The target was the regulator of nucleoside diphosphate kinase from Rubripirellula obstinata.

Its sequence, possibly a single domain: MLPDIITMNSTIELIDLDRDESETLTLVYPDEASSAEGKLSILSPLGSELLGRRVGESVTLHLLQRETRKRVQKVAFQPERVGAFNL

The starting antibody Fv, numbered sequentially along each chain: VH: EVQLVESGGGVVQPGGSLRLSCVASGFTSGNHLMNWVRQAPGKGLEWVAFVVKGDILKYYAESVRGRFTISRDDSKNTVFLQMDSLRPEDTAIYYCAKAYYLDEPDSKIYIYDHWGQGTLVTVSS VL: QSALTQPASVSGSPGQSITISCTGTSSDVGNLDYVSWYRQHPGEAPKAIIFDVSKRLSGISNRFSGSKFGNTASLTISGLQAEDEADYYCAALASDFRGLFGGGTKVTVL

This is the structural model for those sequences.
């Protein structure tokens, strides 16, 4: 697994390409979802599109006739790094 | 526009197997949540299973757990339902359905917003 | 018995209003979240009409409305027309995110 690839439980910084606003989300399984804590469910269109994406990649979502474009700016905390000494 | 086409239905004896396919086309938002929903003759709708894009996270109805396997090949925009150990009560039209999920403070959405025309599975001796 | 209970049938005369109930019957249903409604004419696939309890899909007549109180969601059809004769299903998610459908309600226009 490359360190810049989004996996389950990755924390992701996204930039909204239309509004130039950033947000930080953690990609989680459905039972852990919480918008107040920035935990985005894999069931969501954005969550499911983010899985497997890399830093620098963009996603376009057409949600209820609304288009949204976002770019992956940073990926932090990846499950494949759990065995690293300084985690 | 999203179009869903099911195939692979047919007549099979109890204990037999079938594999259903659902090909999605015309999508602009992706088919991130794909479901199988069945309807026995003269009966209501019964949710069977779903799978998330990436061929991960799979949920099954208790009535099919251990006998049916949902999977997907995103490179071909195809969802599969492998049905093993078929029983007469599995006789139904099987629909492929795309779902849309959103959970926000003021909105809780799970809607089957696109349906195929279904494929008939008949399990009889 | 399905986890979502609907009446087997409801009938009305043209121009009248009818209401179809959908009641969660177990702890697995939780707060009856993610409610949506589907219409199915004979020989056709289901078609979504209402989502998020009360929101109509584009192109769905404002004669269709949805609501929820407690563990019961309702679909109301006002100005009943012959084309409204169909089977209607509610759907929701279980607390463990399995899909749920009600048993269906046959609407007859008299």

Every structure and effect described here came from computational prediction, and none was measured.

The first variant combined heavy-chain Y100K and L102E, both in CDR-H3, and was predicted to bind more weakly than the starting design. Y100 had rested against a nonpolar patch formed by target P45, L63 and L64, while L102 had no steady partner. The model could not place the variant reliably, so neither swap could be blamed alone. The starting design remained the template.

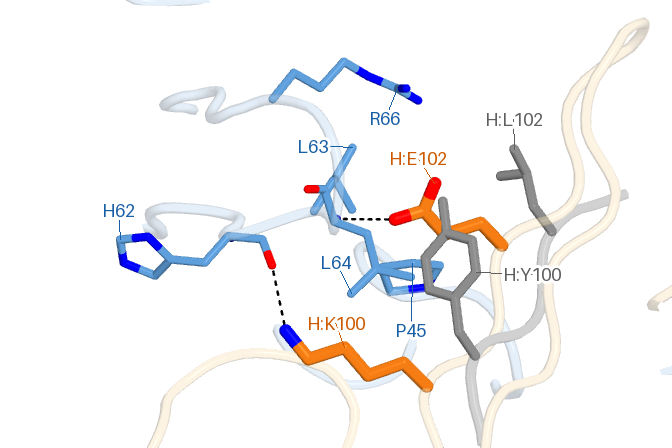
Heavy-chain Y100K and L102E near target P45, H62, L63, L64 and R66, with old side chains gray, new ones orange and target residues blue. These views use one predicted model apiece and draw its polar contacts as dashes; the text counts only contacts that most of the models share.

Pairing heavy-chain L102E with P105L gave a variant predicted to bind more tightly. Position 102 still had no lasting contact, and L105 only grazed target S35, as the proline had. The contacts did not explain the gain, though replacing a proline can change the shapes a loop adopts. Both swaps entered the template.

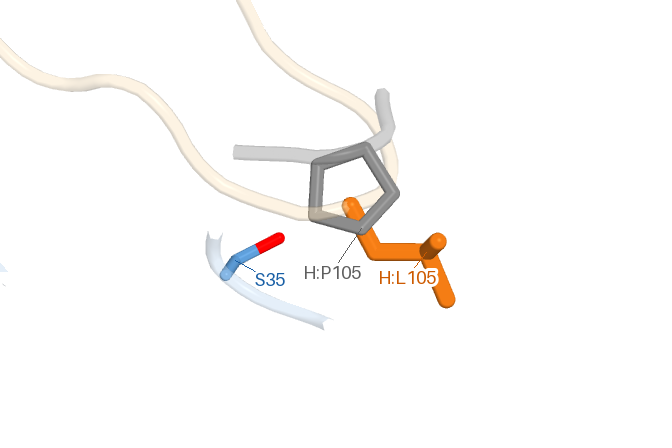
Heavy-chain P105L beside target S35.

With heavy-chain L57K and Y101W, binding was predicted to be weaker. L57, in CDR-H2, had leaned on target P30, and Y101 had lain across target S41, L43 and S44. One swap put a charge at a nonpolar contact and the other enlarged a ring. Either could have been the trouble, but the variant's placement was uncertain. Neither was kept.

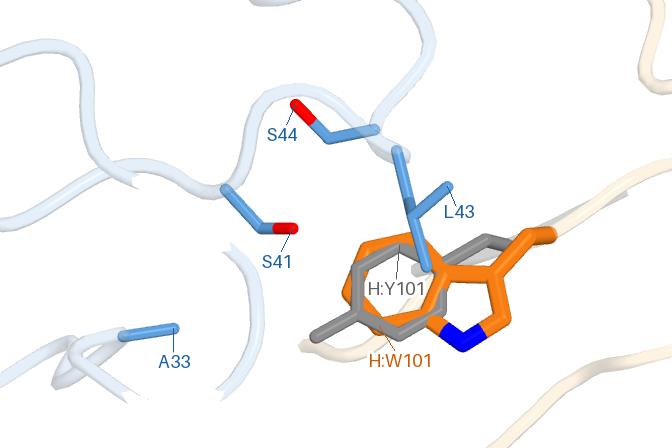
Heavy-chain Y101W with target A33, S41, L43 and S44.

Heavy-chain Y100D together with light-chain F97W was less likely to bind, by the model. F97, in CDR-L3, had sat against target P30, D31 and L43. Aspartate is short and charged, plausibly a poor substitute for Y100 on the patch around target L63 and L64. With no trustworthy pose that remained an inference, and the template stood.

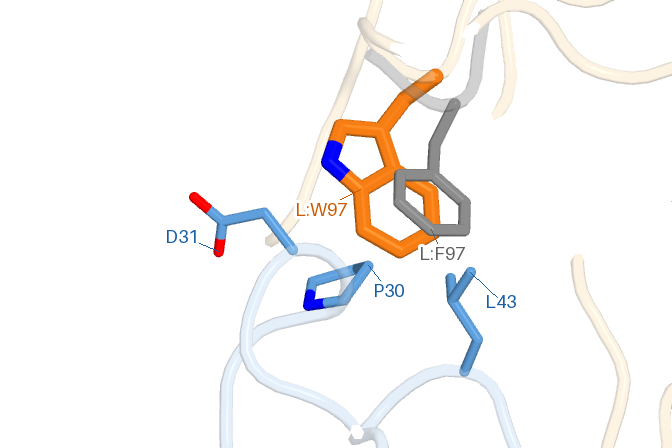
Light-chain F97W, laid onto the earlier pose, with target P30, D31 and L43.

Next came heavy-chain V52Y with light-chain F97V, and predicted binding was far weaker. V52, in CDR-H2, had just brushed target I42, L43 and S48, so a tyrosine may have lacked room there. Valine at light-chain 97 also offered much less surface to target P30 and L43. The model found no convincing arrangement, and both swaps were dropped.

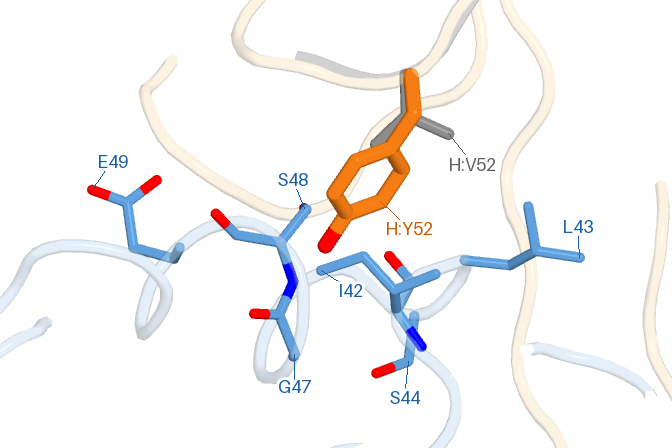
Heavy-chain V52Y, laid onto the earlier pose, with target I42, L43, S44, G47, S48 and E49.

A variant carrying heavy-chain I109N and light-chain F97W was predicted to bind more weakly. The tryptophan kept its hold on target P30 and L43 and made a hydrogen bond to target D31. But where I109, in CDR-H3, had met target L64, the polar asparagine made no steady contact, and heavy-chain H32 lost a hydrogen bond to target E49. Giving up the nonpolar contact was a plausible cost, though it was not tested alone. The template was unchanged.

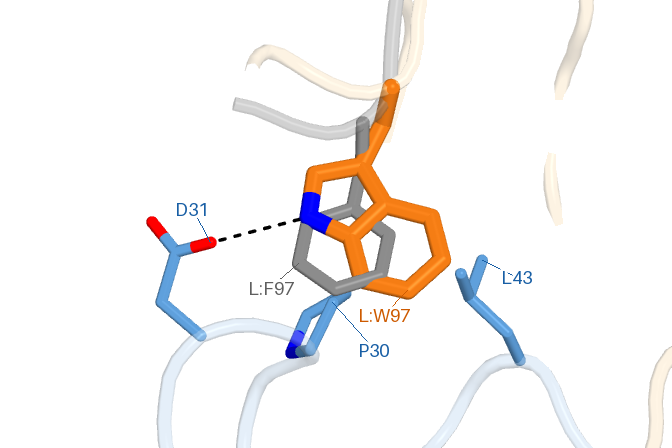
Light-chain F97W with target P30, D31 and L43.

Heavy-chain L57S and Y101W made binding far less likely, by the model, and were discarded. The pose was again unreliable. Y101W had now appeared in two weaker variants, each also replacing the leucine that touched target P30. The larger drop with serine hinted that position 57 benefited from some side-chain length, which lysine at least had supplied.

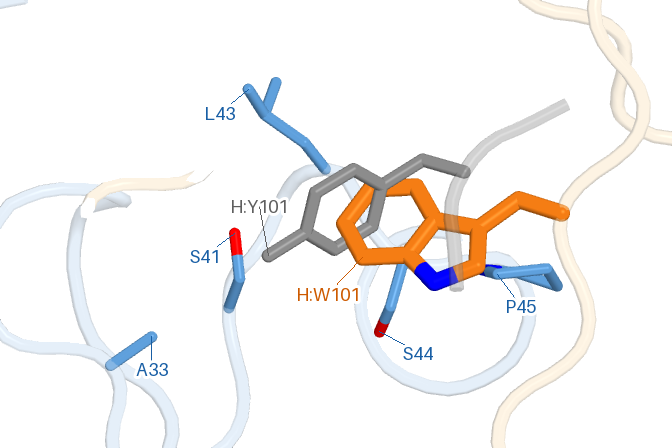
Heavy-chain Y101W with target A33, S41, L43, S44 and P45.

When heavy-chain V52Q was combined with Y101Q, the variant was predicted to bind far more weakly. Both original residues had been next to target L43, the valine lightly and the tyrosine firmly. Two polar amides probably suited that leucine poorly, although no dependable pose showed where they went. The template kept V52 and Y101.

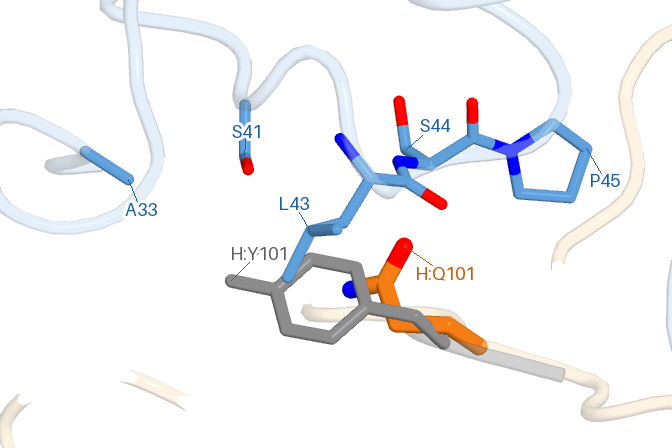
Heavy-chain Y101Q, laid onto the earlier pose, with target A33, S41, L43, S44 and P45.

For heavy-chain H32R with E102L, the prediction was much weaker binding. H32, in CDR-H1, had nestled against target P45 and S48, hydrogen bonding to the P45 backbone and to target E49. Arginine might seem a natural partner for that glutamate, but it may have been too long for the space. E102L also reversed part of the earlier winning pair. The model could not settle the complex, and neither swap survived.

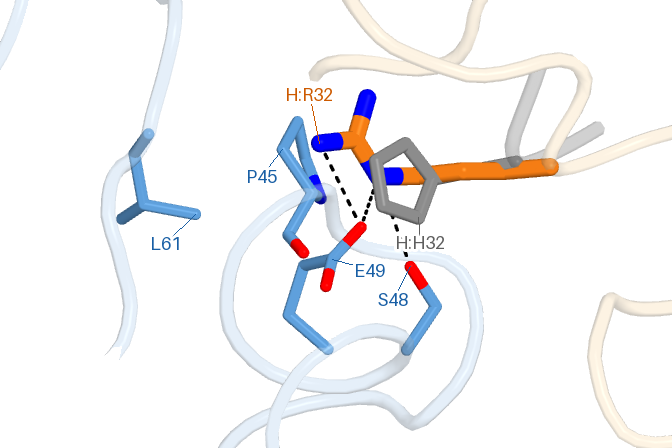
Heavy-chain H32R with target P45, S48, E49 and L61.

Heavy-chain H32A with D55N was predicted to bind more tightly. Alanine gave up the histidine's hydrogen bonds and only skimmed target S48, while position 55, in CDR-H2, had no steady contact before or after. Elsewhere, heavy-chain I56 reached target M8 and heavy-chain Y101 left target S41. The histidine's bonds were evidently dispensable. A smaller residue may have eased the fit, or losing a negative charge may have helped, but the two could not be separated. This became the template.

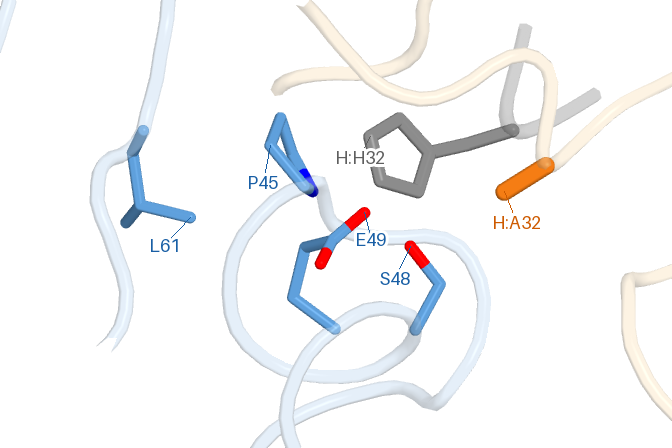
Heavy-chain H32A with target P45, S48, E49 and L61.

The pair heavy-chain L33V and Y59L lowered the modelled likelihood of binding. L33, in CDR-H1, had pressed against target L43, which the shorter valine could hardly reach. In CDR-H2, leucine lost the faint contact that Y59 had made with target P30. Both swaps thinned the cover over this nonpolar surface, a likely reason for the decline, and both were left behind.

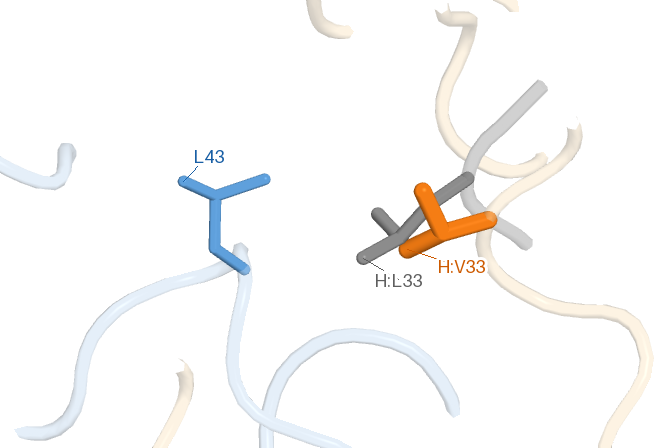
Heavy-chain L33V beside target L43.

Heavy-chain N31F with Y100K produced a variant predicted to bind far more tightly, and the antibody shifted on the target. N31, in CDR-H1, had lacked a steady partner, and F31 only brushed target E49. Y100 had touched target P45, L63 and L64 and hydrogen bonded to the L64 backbone. K100 instead lay along target H62, L63 and L64, where its hydrocarbon stem could plausibly serve as a nonpolar surface.

In the new pose, the heavy-chain G30 backbone hydrogen bonded to target E49, heavy-chain A32 settled against target S48 and E49, and heavy-chain Y101 left target L43 and S44. Y100K had also been in the first, weaker variant, so the gain seemed to depend on the surrounding residues and the new fit. Both swaps joined the template.

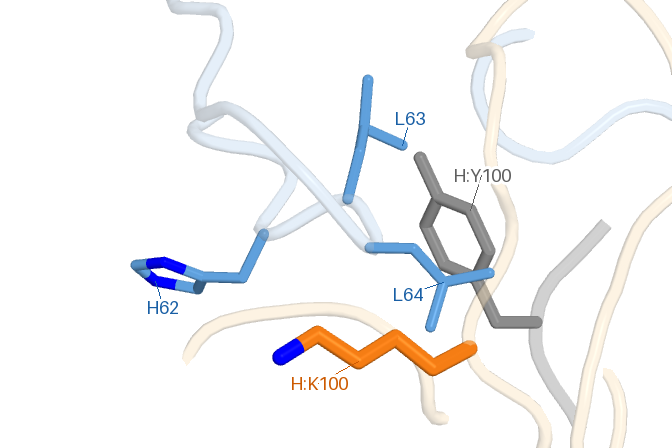
Heavy-chain Y100K, with the old binder laid onto the new pose, beside target H62, L63 and L64.

With heavy-chain E104R and light-chain F51E, binding was predicted to be far weaker. In the shifted pose, E104 of CDR-H3 had formed salt bridges with target R66 and K70, touched target L46 and T68, and shared a backbone hydrogen bond with L46. F51, a framework residue, had rested on target L64 and Q65. Arginine would face like charges and glutamate would meet a leucine, so both were suspect, though the variant could not be placed with confidence. The template held.

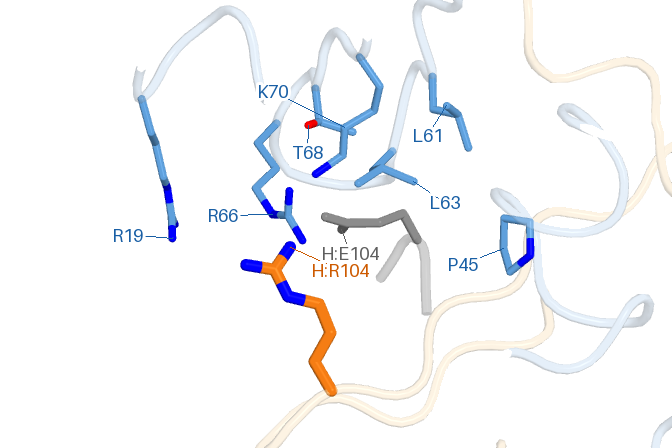
Heavy-chain E104R, laid onto the earlier pose, with target R19, P45, L61, L63, R66, T68 and K70.

Heavy-chain G30Y with Y59L left predicted binding about the same. Y30 leaned on target E49 in place of the glycine's backbone hydrogen bond, and L59 lost the tyrosine's contact with target L43. Heavy-chain Y101 gained a hydrogen bond to the L43 backbone, while heavy-chain A32 came away from target S48 and E49, and heavy-chain K53 stopped resting on target L51. Gains and losses may have cancelled, and the swaps were not adopted.

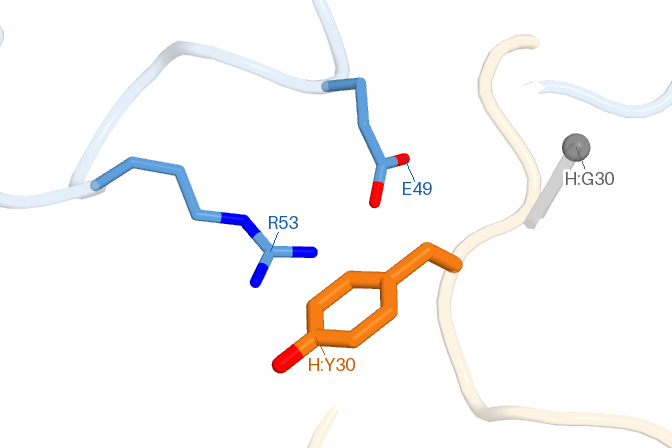
Heavy-chain G30Y, with the old binder laid onto the new pose, beside target E49 and R53.

Swapping in heavy-chain K53V and E104I made the antibody far less likely to bind, by the model. K53, in CDR-H2, had hydrogen bonded to the backbone of target S48, E49 and L51, despite the like charge of target R53 nearby. Valine, which has no side-chain donor, merely touched S48. I104 lost the salt bridges and had no steady contact at all. The pose moved, and heavy-chain A32 and L57 lost contacts too. New contacts from heavy-chain Y101 to target L43 and S44, and from heavy-chain E102 to target P45, apparently could not replace the polar anchors. The template stayed.

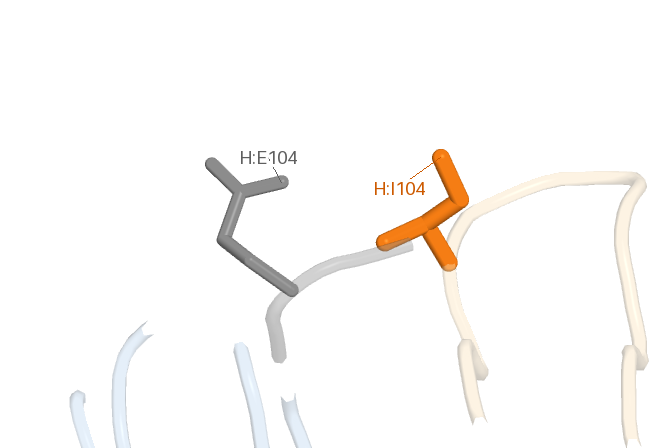
Heavy-chain E104I, with the old binder laid onto the new pose and no target residue close enough to draw.

Heavy-chain Y101Q alongside light-chain F51E was also predicted to bind far more weakly. Y101 had lain on target P45 and made a backbone hydrogen bond with target L64, the leucine that light-chain F51 touched. Trading both rings for polar side chains probably left this nonpolar patch poorly covered. No reliable pose emerged, and neither swap was retained.

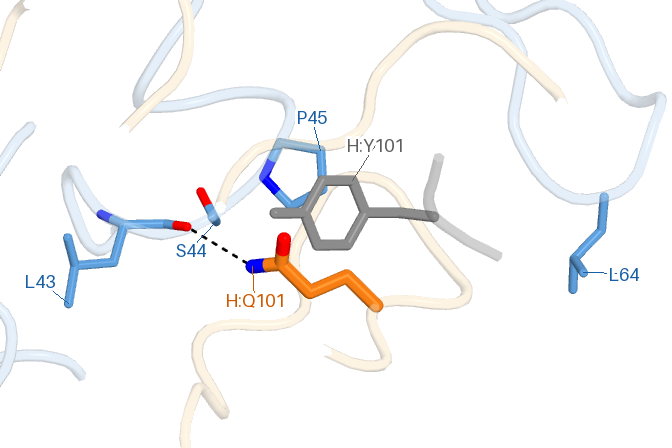
Heavy-chain Y101Q with target L43, S44, P45 and L64.

For heavy-chain D106S with light-chain F51L, modelled binding again fell sharply, and the template was kept. D106, in CDR-H3, had only grazed target S44 and P45. Leucine preserved the nonpolar character of F51, so the ring's shape may have mattered against target L64 and Q65, or the aspartate may have supported its own loop. The uncertain pose left that open.

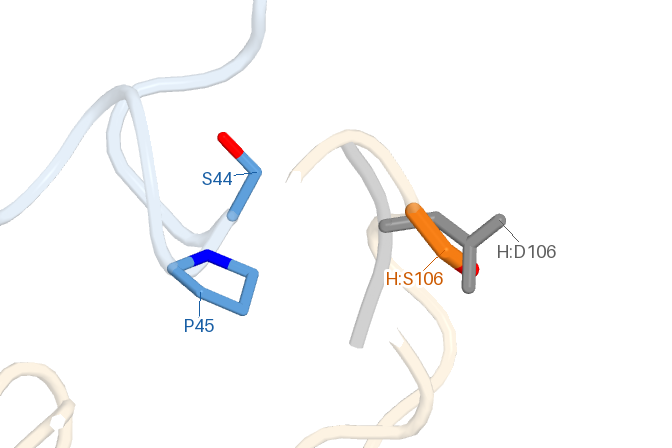
Heavy-chain D106S with target S44 and P45.

The best design overall was the template reached with heavy-chain N31F and Y100K, which also carried heavy-chain H32A, D55N, L102E and P105L. It was predicted to bind far more tightly than the start, with a confidently modelled interface.

Its sequence: VH: EVQLVESGGGVVQPGGSLRLSCVASGFTSGFALMNWVRQAPGKGLEWVAFVVKGNILKYYAESVRGRFTISRDDSKNTVFLQMDSLRPEDTAIYYCAKAKYEDELDSKIYIYDHWGQGTLVTVSS VL: QSALTQPASVSGSPGQSITISCTGTSSDVGNLDYVSWYRQHPGEAPKAIIFDVSKRLSGISNRFSGSKFGNTASLTISGLQAEDEADYYCAALASDFRGLFGGGTKVTVL

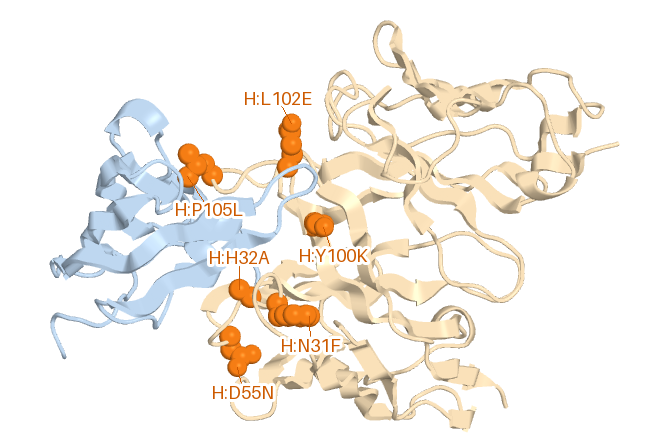
The final complex, with the target pale blue, the binder pale orange and side chains that differ from the start as orange spheres.

What the predictions favored for this target was nonpolar cover on two patches, with polar anchors beside them. Around target P30 and L43, that meant heavy-chain L33, F50, L57 and Y59 and light-chain F97, with heavy-chain I56 extending to target M8, I42 and L51. Around target P45 and H62 to Q65, it meant rings at heavy-chain 101 and light-chain 51, isoleucine at heavy-chain 111 and, in the shifted pose, a long lysine at heavy-chain 100.

For anchors, the model favored acidic heavy-chain D103 and E104 facing target R66, with E104 also reaching target K70, and heavy-chain K53 donating hydrogen bonds to the target backbone at S48, E49 and L51. A small residue at heavy-chain 32 suited the helix carrying S48 and E49.

The predictions argued against removing or reversing the anchoring charges, shortening the side chains over target L43, replacing heavy-chain Y101 or light-chain F51, and enlarging heavy-chain 32 or 52. Because every swap came with a partner, these preferences were inferred from pairs, and none was established for one position alone.